Student: A helical glutamate on the target meets three consecutive residues of this nanobody's CDR3 loop, and I'd like to understand the site around it. The target is a STAS/SEC14 domain-containing protein from Pontibacter.

Target sequence: MMISRNNTSEVRFDPLHDRLQVHCSRSFDSAGFRSSLLEALTFAKAHYVKHWLLDLREIGELSEEDETWVYAQLFPEMMMTLGEENYLAVLIPEPCYQHLLKESGAEGLTSYNSFIIIHNFYEPEKAHAWLNRRSPHAA

Starting nanobody: QVQLQESGGGLVEAGGSLRLSCLGSGLLSNLLSVGWFRQAPGKEREFVASIDTIGGSTNYADSVKGRFTISRDNAKNTVYLQMSSLKPEDTAVYYCAGGRLTRPSVWGQGTQVTVSS

Modelled complex:
Amino acid sequence: MMISRNNTSEVRFDPLHDRLQVHCSRSFDSAGFRSSLLEALTFAKAHYVKHWLLDLREIGELSEEDETWVYAQLFPEMMMTLGEENYLAVLIPEPCYQHLLKESGAEGLTSYNSFIIIHNFYEPEKAHAWLNRRSPHAA
Amino acid sequence: QVQLQESGGGLVEAGGSLRLSCLGSGLLSNLLSVGWFRQAPGKEREFVASIDTIGGSTNYADSVKGRFTISRDNAKNTVYLQMSSLKPEDTAVYYCAGGRLTRPSVWGQGTQVTVSS
């Protein structure tokens, strides 16, 4: 189900897995990216969705500014309105994944935060499986 | 961009205490988390402790649980590692690290901690 789309990103809801999916295209634009995440959050608040797939494979690393915005604006709102155990799977290009693994080991690929639990992947199948193990239907 | 600088390392006797500091040149709140890692000669770098930027949850390696305490002072833009009941096996270079979502972690230069028997 399409929730929103702009030049940079699209937001879909998968009702079968109770999951928001945000896909960022090569035509990356910071304003479009942030707008899409806010629209996804509005939907998540209204429908109590706590499982997210963020697909960044076409763009790679987020800028310093966009990452700071995620930590300073998006995450606090998620925590305040949805509480604990929000799961975010982040798909990144394999070179980005290998760099994170080399620099930080397994700790760099998993969030320490009990409110927003983050894990990076480069293989879509593993990201889906990880989110499925956290699904209310799988519990 | 956030840069990290450790301080507070030194020589201490077994059973003693030491407090490490990690000062950010930019706001530590611009990082996902701040943590401490250590590396002894000839060993791989290992996780010690971390504190999340949002929510303030802490996490500890089993080898330091109950002896080390991580804390944050936002007014001073500093994260601390209070080490007590120190043992010779705690001897290492201690690194402060800042976690990020898709970008590589930020690392300090390290501070030497030496625990003598």
């Amino acid at each position: 189900m399409m929730i929103s789309r702009n030049n940079t990103s699209e937001v879909r809801f998968d009702p079968l897995h109770d999951r928001l999916q945000v896909h960022c295209s090569r035509s990356f634009d910071s304003a479009g990216f942030r707008s899409s995440l806010l629209e996804a959050l509005t939907f998540a608040k209204a429908h109590y969705v706590k499982h997210w797939l963020l697909d960044l494979r076409e763009i790679g690393e987020l800028s310093e500014e966009d990452e700071t915005w995620v930590y300073a604006q998006l995450f606090p709102e998620m925590m305040m309105t949805l509480g604990e155990e929000n799961y975010l799977a982040v798909l990144i290009p394999e070179p980005c994944y290998q760099h994170l693994l080399k620099e930080s080991g397994a700790e760099g690929l998993t969030s320490y935060n009990s409110f927003i639990i983050i894990h990076n992947f480069y293989e879509p199948e593993k990201a889906h499986a990880w989110l499925n193990r956290r699904s209310p239907h799988a519990a | 961009q956030v840069q990290l600088q450790e301080s507070g390392g030194g020589l201490v006797e077994a059973g003693g205490s030491l407090r490490l500091s990690c000062l950010g040149s930019g706001l530590l709140s611009n990082l996902l988390s701040v943590g401490w890692f250590r590396q002894a000669p000839g060993k791989e770098r290992e996780f010690v402790a971390s504190i999340d930027t949002i929510g303030g949850s802490t996490n500890y390696a089993d080898s330091v649980k109950g002896r080390f305490t991580i804390s944050r002072d936002n007014a001073k833009n500093t994260v601390y590692l209070q080490m007590s009941s120190l043992k010779p096996e705690d001897t290492a270079v201690y690194y402060c690290a800042g976690g990020r979502l898709t970008r590589p972690s930020v690392w300090g230069q390290g501070t030497q901690v030496t625990v003598s028997s």

Tutor: That is the target's Glu67, numbering each chain sequentially rather than by an antibody scheme. All structures and binding outcomes here are computed, not measured.

Student: Does S57V/L101V make this binder stickier to the target?

Tutor: No, it is predicted to be less sticky, so the start remains the running best. The binder's Leu101, in CDR3, lies against the target's Glu67, Tyr71 and Ile118, while Ser57 in CDR2 only grazes the surface. A shorter valine may fill the leucine's space poorly, but the variant has no reliable structure to confirm that.

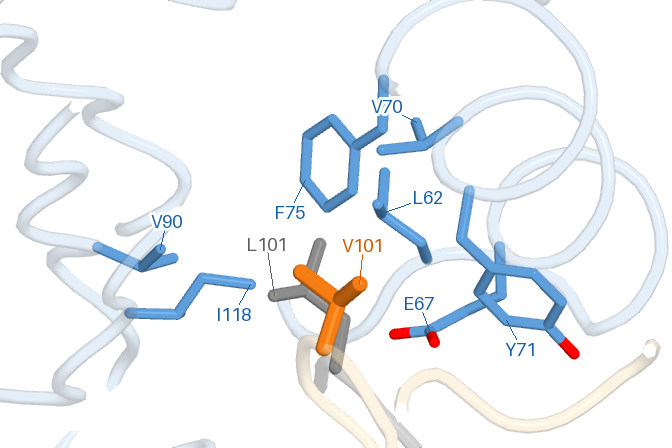
L101V near target Glu67, Tyr71 and Ile118, with the old side chain gray, the new one orange and target residues blue. Only one of the repeated predictions is pictured each time, with dashes for its possible hydrogen bonds; the text goes by what most predictions agree on, which may be fewer bonds.

Student: How does R100Y/T102V look for binding?

Tutor: Promising: predicted binding improves, and this becomes the running best. Tyr100 trades a salt bridge with target Glu64 for a hydrogen bond, and rests against Glu64 and Glu67. Val102 gives up threonine's side-chain hydrogen bonds but reaches target Leu56 and Ile92, which plausibly suit a nonpolar neighbor. Either mutation could be responsible.

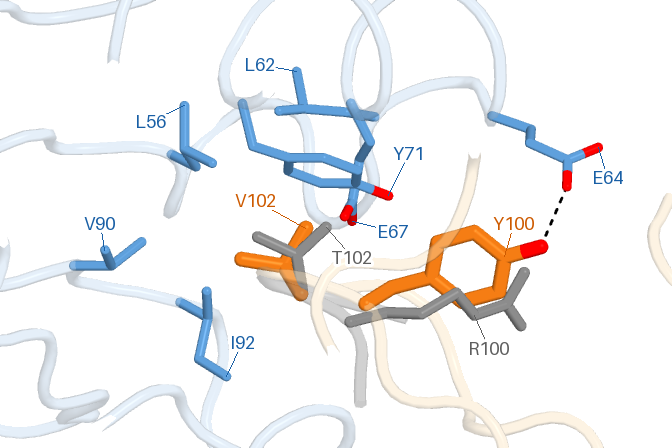
R100Y/T102V among target Leu56, Glu64, Glu67 and Ile92.

Student: Is A97S/L101F a weaker or stronger partner?

Tutor: Weaker, the predictions suggest. Phe101 touches more of the target's hydrophobic residues than leucine does, including Leu54, Phe75 and Leu88, but the binder's Asn30 and Ser33 lose hydrogen bonds. Perhaps the ring's bulk unsettles CDR1. Ser97 also loses alanine's faint contact with target Leu109.

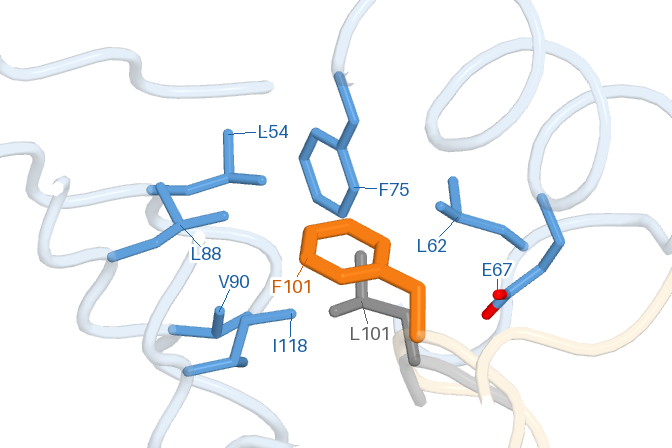
L101F among target Leu54, Phe75, Leu88 and Ile118.

Student: Can you tell me whether S105D damages the interface?

Tutor: No, predicted binding holds, though the mutation isn't kept. Asp105 in CDR3 retains the backbone hydrogen bond to target Glu103 and gains a bond to Ser104. Placing its negative charge beside Glu103 may cancel any benefit.

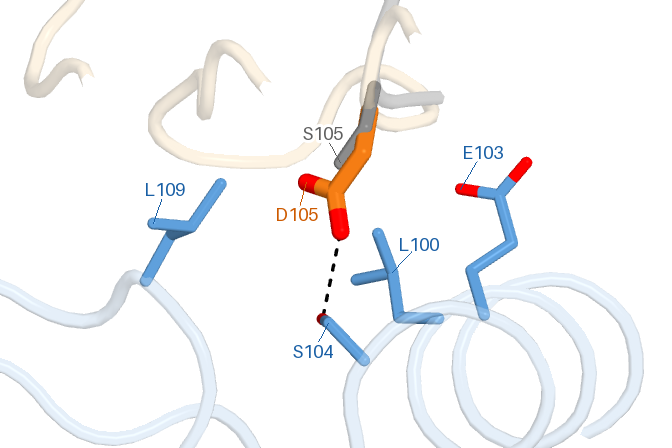
S105D beside target Glu103 and Ser104.

Student: Which better describes S57D/Y100D: stronger than the running best, or weaker?

Tutor: Far weaker in the predictions, with no dependable pose. In the running best, Ser57 touches target Asn113, and Tyr100 lies against Glu64 and Glu67. Those glutamates would probably repel an aspartate, although the two mutations aren't separated.

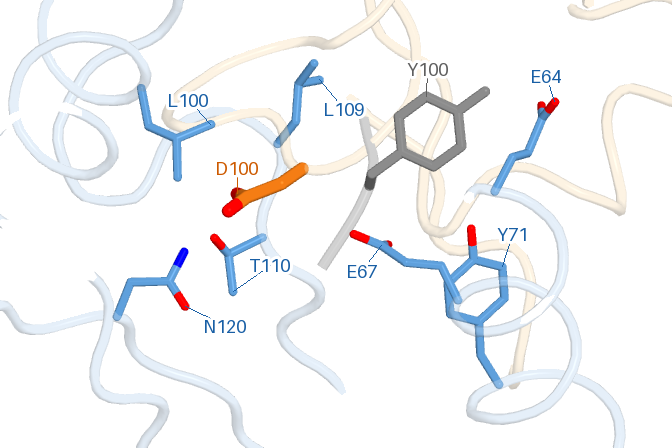
Y100D laid onto the earlier pose, near target Glu64 and Glu67.

Student: Does S57G/A97P make the binder stickier?

Tutor: No, less sticky, as modelled. Gly57 loses serine's contact with target Asn113, Pro97 makes no lasting contact, and the binder's Ser105 loses a hydrogen bond to Glu103. Proline might distort the base of CDR3.

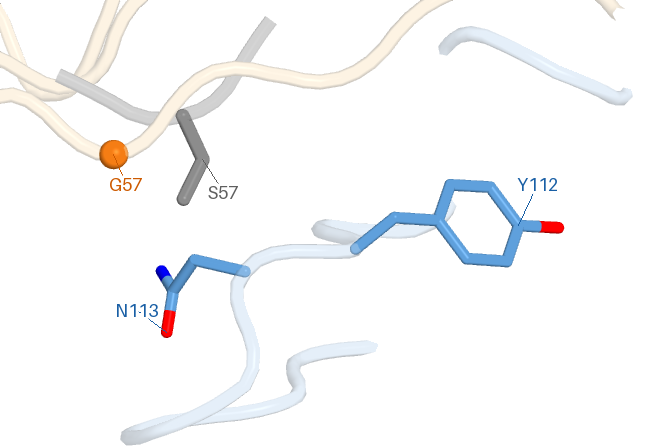
S57G beside target Tyr112 and Asn113.

Student: How does G55V/S105N look?

Tutor: Promising: computed binding improves, and both mutations carry forward. Where glycine has no stable contact, Val55 in CDR2 reaches target Met79 and Asn113. Asn105 rests against target Glu103 and hydrogen-bonds to Ser104, making aspartate's bond without its charge. Both changes could contribute.

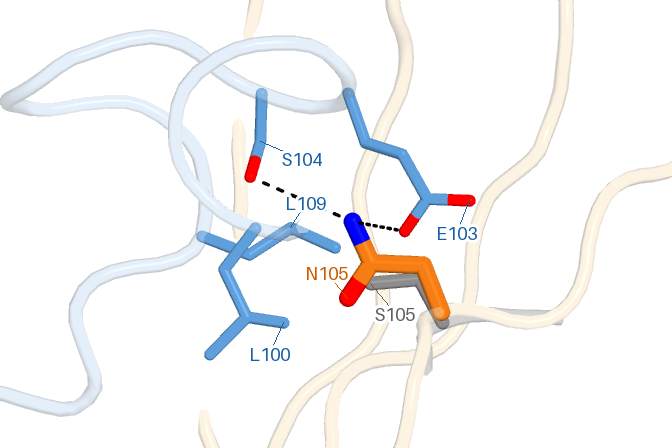
S105N beside target Glu103 and Ser104.

Student: Is N59H a weaker or stronger partner?

Tutor: Apparently neither, by prediction, so it is set aside. Asn59 in CDR2 has no regular partner, and histidine only brushes target Tyr112.

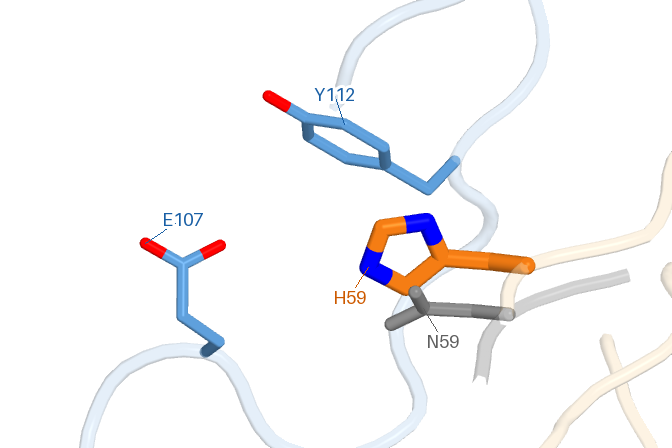
N59H near target Glu107 and Tyr112.

Student: Does S50N damage the interface?

Tutor: No, binding is expected to hold, and the running best stays. Ser50 in CDR2 scarcely reaches target Leu109 and asparagine makes no consistent contact, so little seems at stake.

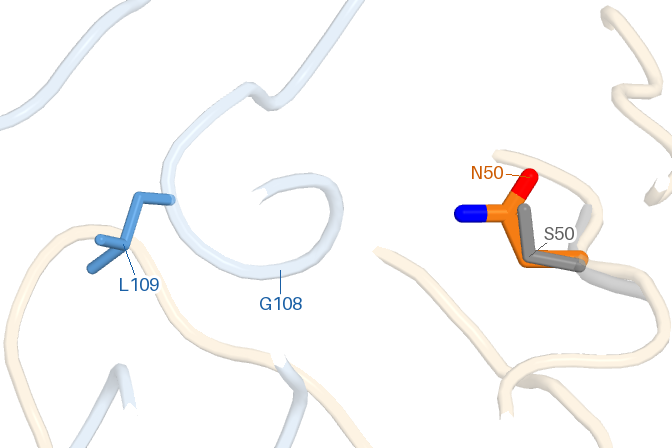
S50N near target Gly108 and Leu109.

Student: Is S29A/R103F stronger or weaker than the running best?

Tutor: A weaker binder, as predicted. Arg103 in CDR3 forms a salt bridge with target Glu61, hydrogen-bonds to Leu62's backbone and lies along Ser63, Glu64 and Glu67. Phenylalanine keeps only the backbone bond to Glu67. That probably matters more than CDR1's Ser29 losing a glancing contact with target Tyr71.

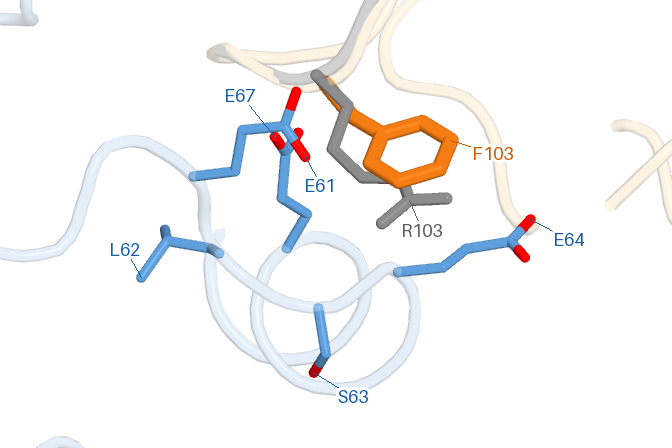
R103F beside target Glu61, Leu62, Glu64 and Glu67.

Student: Does Y100R/V102T make it stickier?

Tutor: No, it is computed to be less sticky. The reversal restores Arg100's salt bridge to target Glu64 and Thr102's hydrogen bonds, but sacrifices the tyrosine's packing and valine's contacts with target Leu56 and Ile92. As in round two, close packing seems worth more to this pair than extra polar bonds.

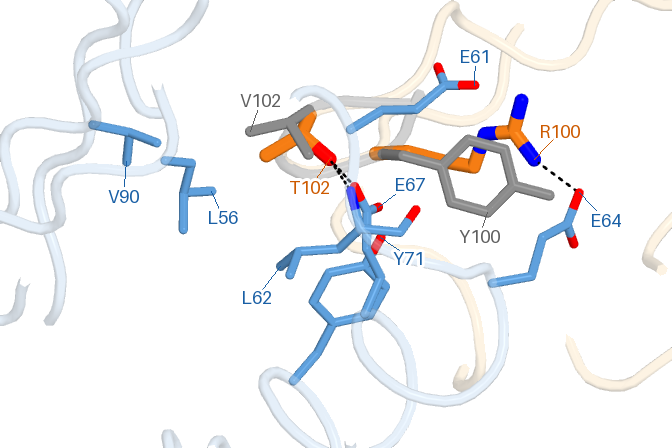
Y100R/V102T among target Leu56, Leu62, Glu64 and Glu67.

Student: How does V102T/R103S look for binding?

Tutor: Very poor; predicted binding deteriorates sharply. Both new residues hydrogen-bond to target Leu62 and Glu67, but Thr102 loses contact with Leu56 and Glu61, and Ser103 lacks arginine's salt bridge and packing. Hydrogen bonds alone apparently cannot compensate.

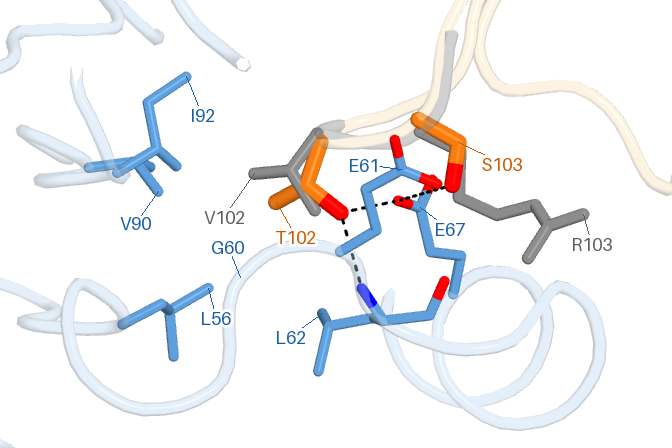
V102T/R103S among target Leu56, Glu61, Leu62 and Glu67.

Student: Is S50T/N59H a weaker or stronger partner?

Tutor: Stronger, it appears from the predictions, and it becomes the running best. Thr50 and His59 both settle against target Tyr112. Since N59H alone is neutral, threonine's added methyl may help by itself or together with the histidine.

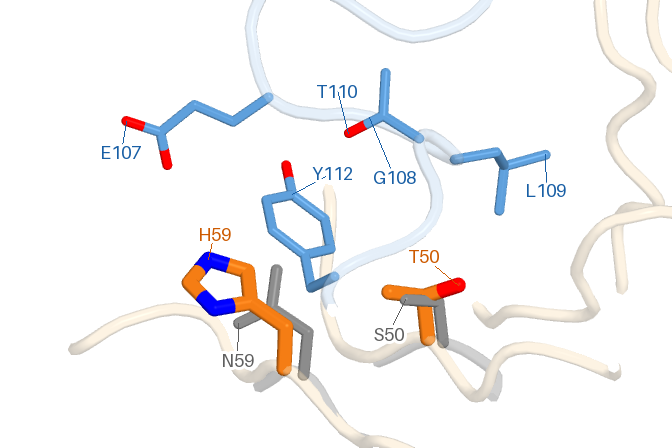
S50T/N59H near target Glu107, Leu109 and Tyr112.

Student: Would you say R103D damages the interface?

Tutor: Yes, predicted binding suffers badly, and no trustworthy pose emerges. Arg103 lies along target Glu64 and Glu67, so a short, negative replacement probably both loses packing and is repelled.

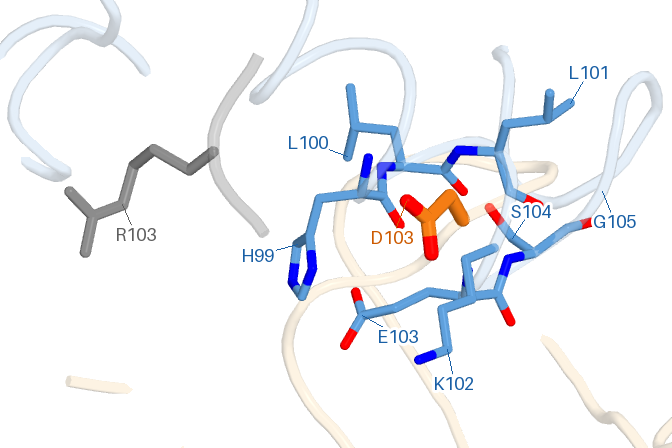
R103D laid onto the earlier pose, with target His99, Lys102 and Glu103.

Student: Which describes A97L/R103Y better, stronger or weaker?

Tutor: Much weaker, as modelled. Tyr103 still lies along target Ser63, Glu64 and Glu67, but lacks arginine's charge and its hold on Leu62. Leu97 loses alanine's contact with target Leu109, as do the binder's Ser33 and Phe37. Either mutation may be to blame.

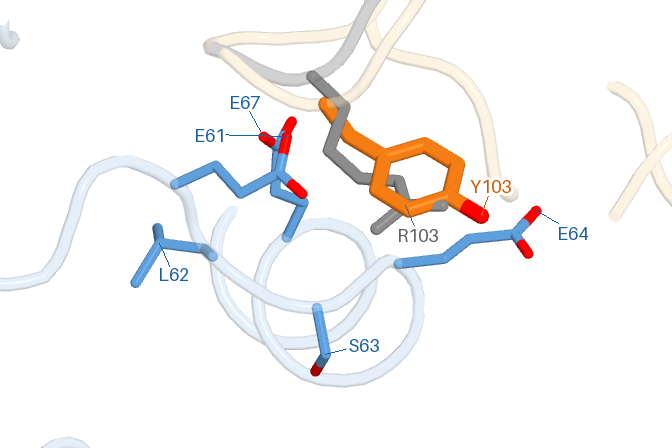
R103Y beside target Leu62, Ser63, Glu64 and Glu67.

Student: Does R103G make the binder stickier?

Tutor: No, far less sticky by prediction. Arginine's contacts vanish and the binder shifts, with Gly103's backbone now bonding to target Asn120. Glycine adds no repelling charge, so the arginine itself seems to anchor the loop.

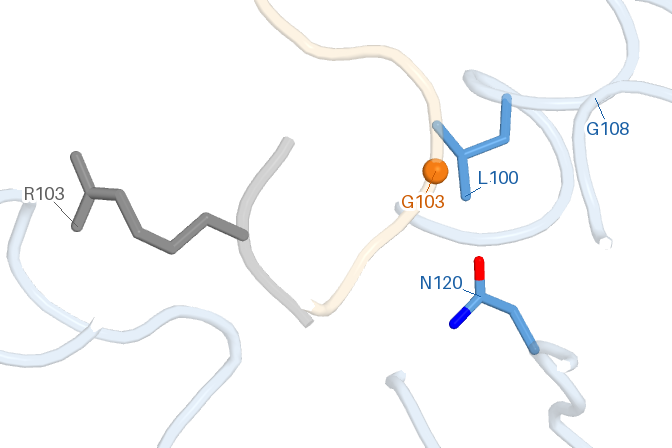
R103G with the old binder laid onto the new pose, near target Leu100, Gly108 and Asn120.

Student: How does N105R look?

Tutor: Very poor; computed binding falls steeply. Asn105 bonds to target Glu103 and Ser104, whereas Arg105, in a shifted pose, bonds to Leu62's backbone and forms a salt bridge with Glu67. It may compete for the spot that the binder's Arg103 normally fills.

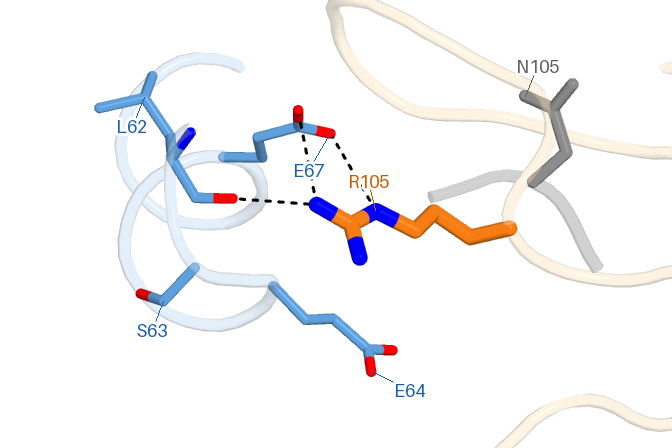
N105R with the old binder laid onto the new pose, near target Leu62, Glu64 and Glu67.

Student: Is G99R a weaker or stronger partner?

Tutor: Stronger, the predictions indicate, and it is kept. Gly99 in CDR3 hardly reaches target Leu109, while arginine lies against it and hydrogen-bonds to its backbone. The binder's Ser33 and Phe37 lose their Leu109 contacts, apparently a worthwhile exchange.

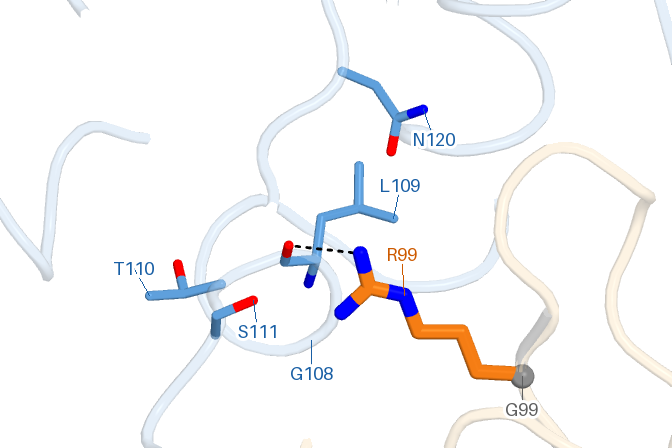
G99R beside target Gly108, Leu109 and Thr110.

Student: Which design is best overall?

Tutor: That one, carrying S50T/G55V/N59H/G99R/R100Y/T102V/S105N. It is predicted to bind far better than the start, with a confidently modelled interface.

Final sequence: QVQLQESGGGLVEAGGSLRLSCLGSGLLSNLLSVGWFRQAPGKEREFVATIDTIVGSTHYADSVKGRFTISRDNAKNTVYLQMSSLKPEDTAVYYCAGRYLVRPNVWGQGTQVTVSS

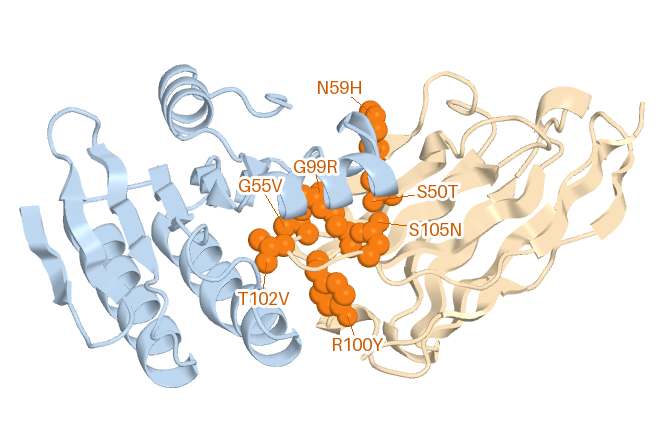
The final complex, with the target pale blue, the binder pale orange and side chains that differ from the start as orange spheres.

Student: So what does this target want from a binder?

Tutor: The predictions favor a CDR3 whose backbone at positions 101 to 103 hydrogen-bonds to target Glu67, with Arg103 stretched along the acidic patch and Arg99 reaching target Leu109. From paired mutations, they also favor Tyr100 against the glutamates, Leu101 and Val102 against the target's hydrophobic strands, and a neutral Asn105 beside target Glu103. In CDR2, they favor Thr50 and His59 at target Tyr112, and a nonpolar Val55, which ends up against target Phe115.

They argue most clearly against replacing the binder's Arg103 or putting arginine at 105. Aspartate at 100, resizing Leu101 and replacing Ala97 also look unfavorable, though each appears only alongside another mutation.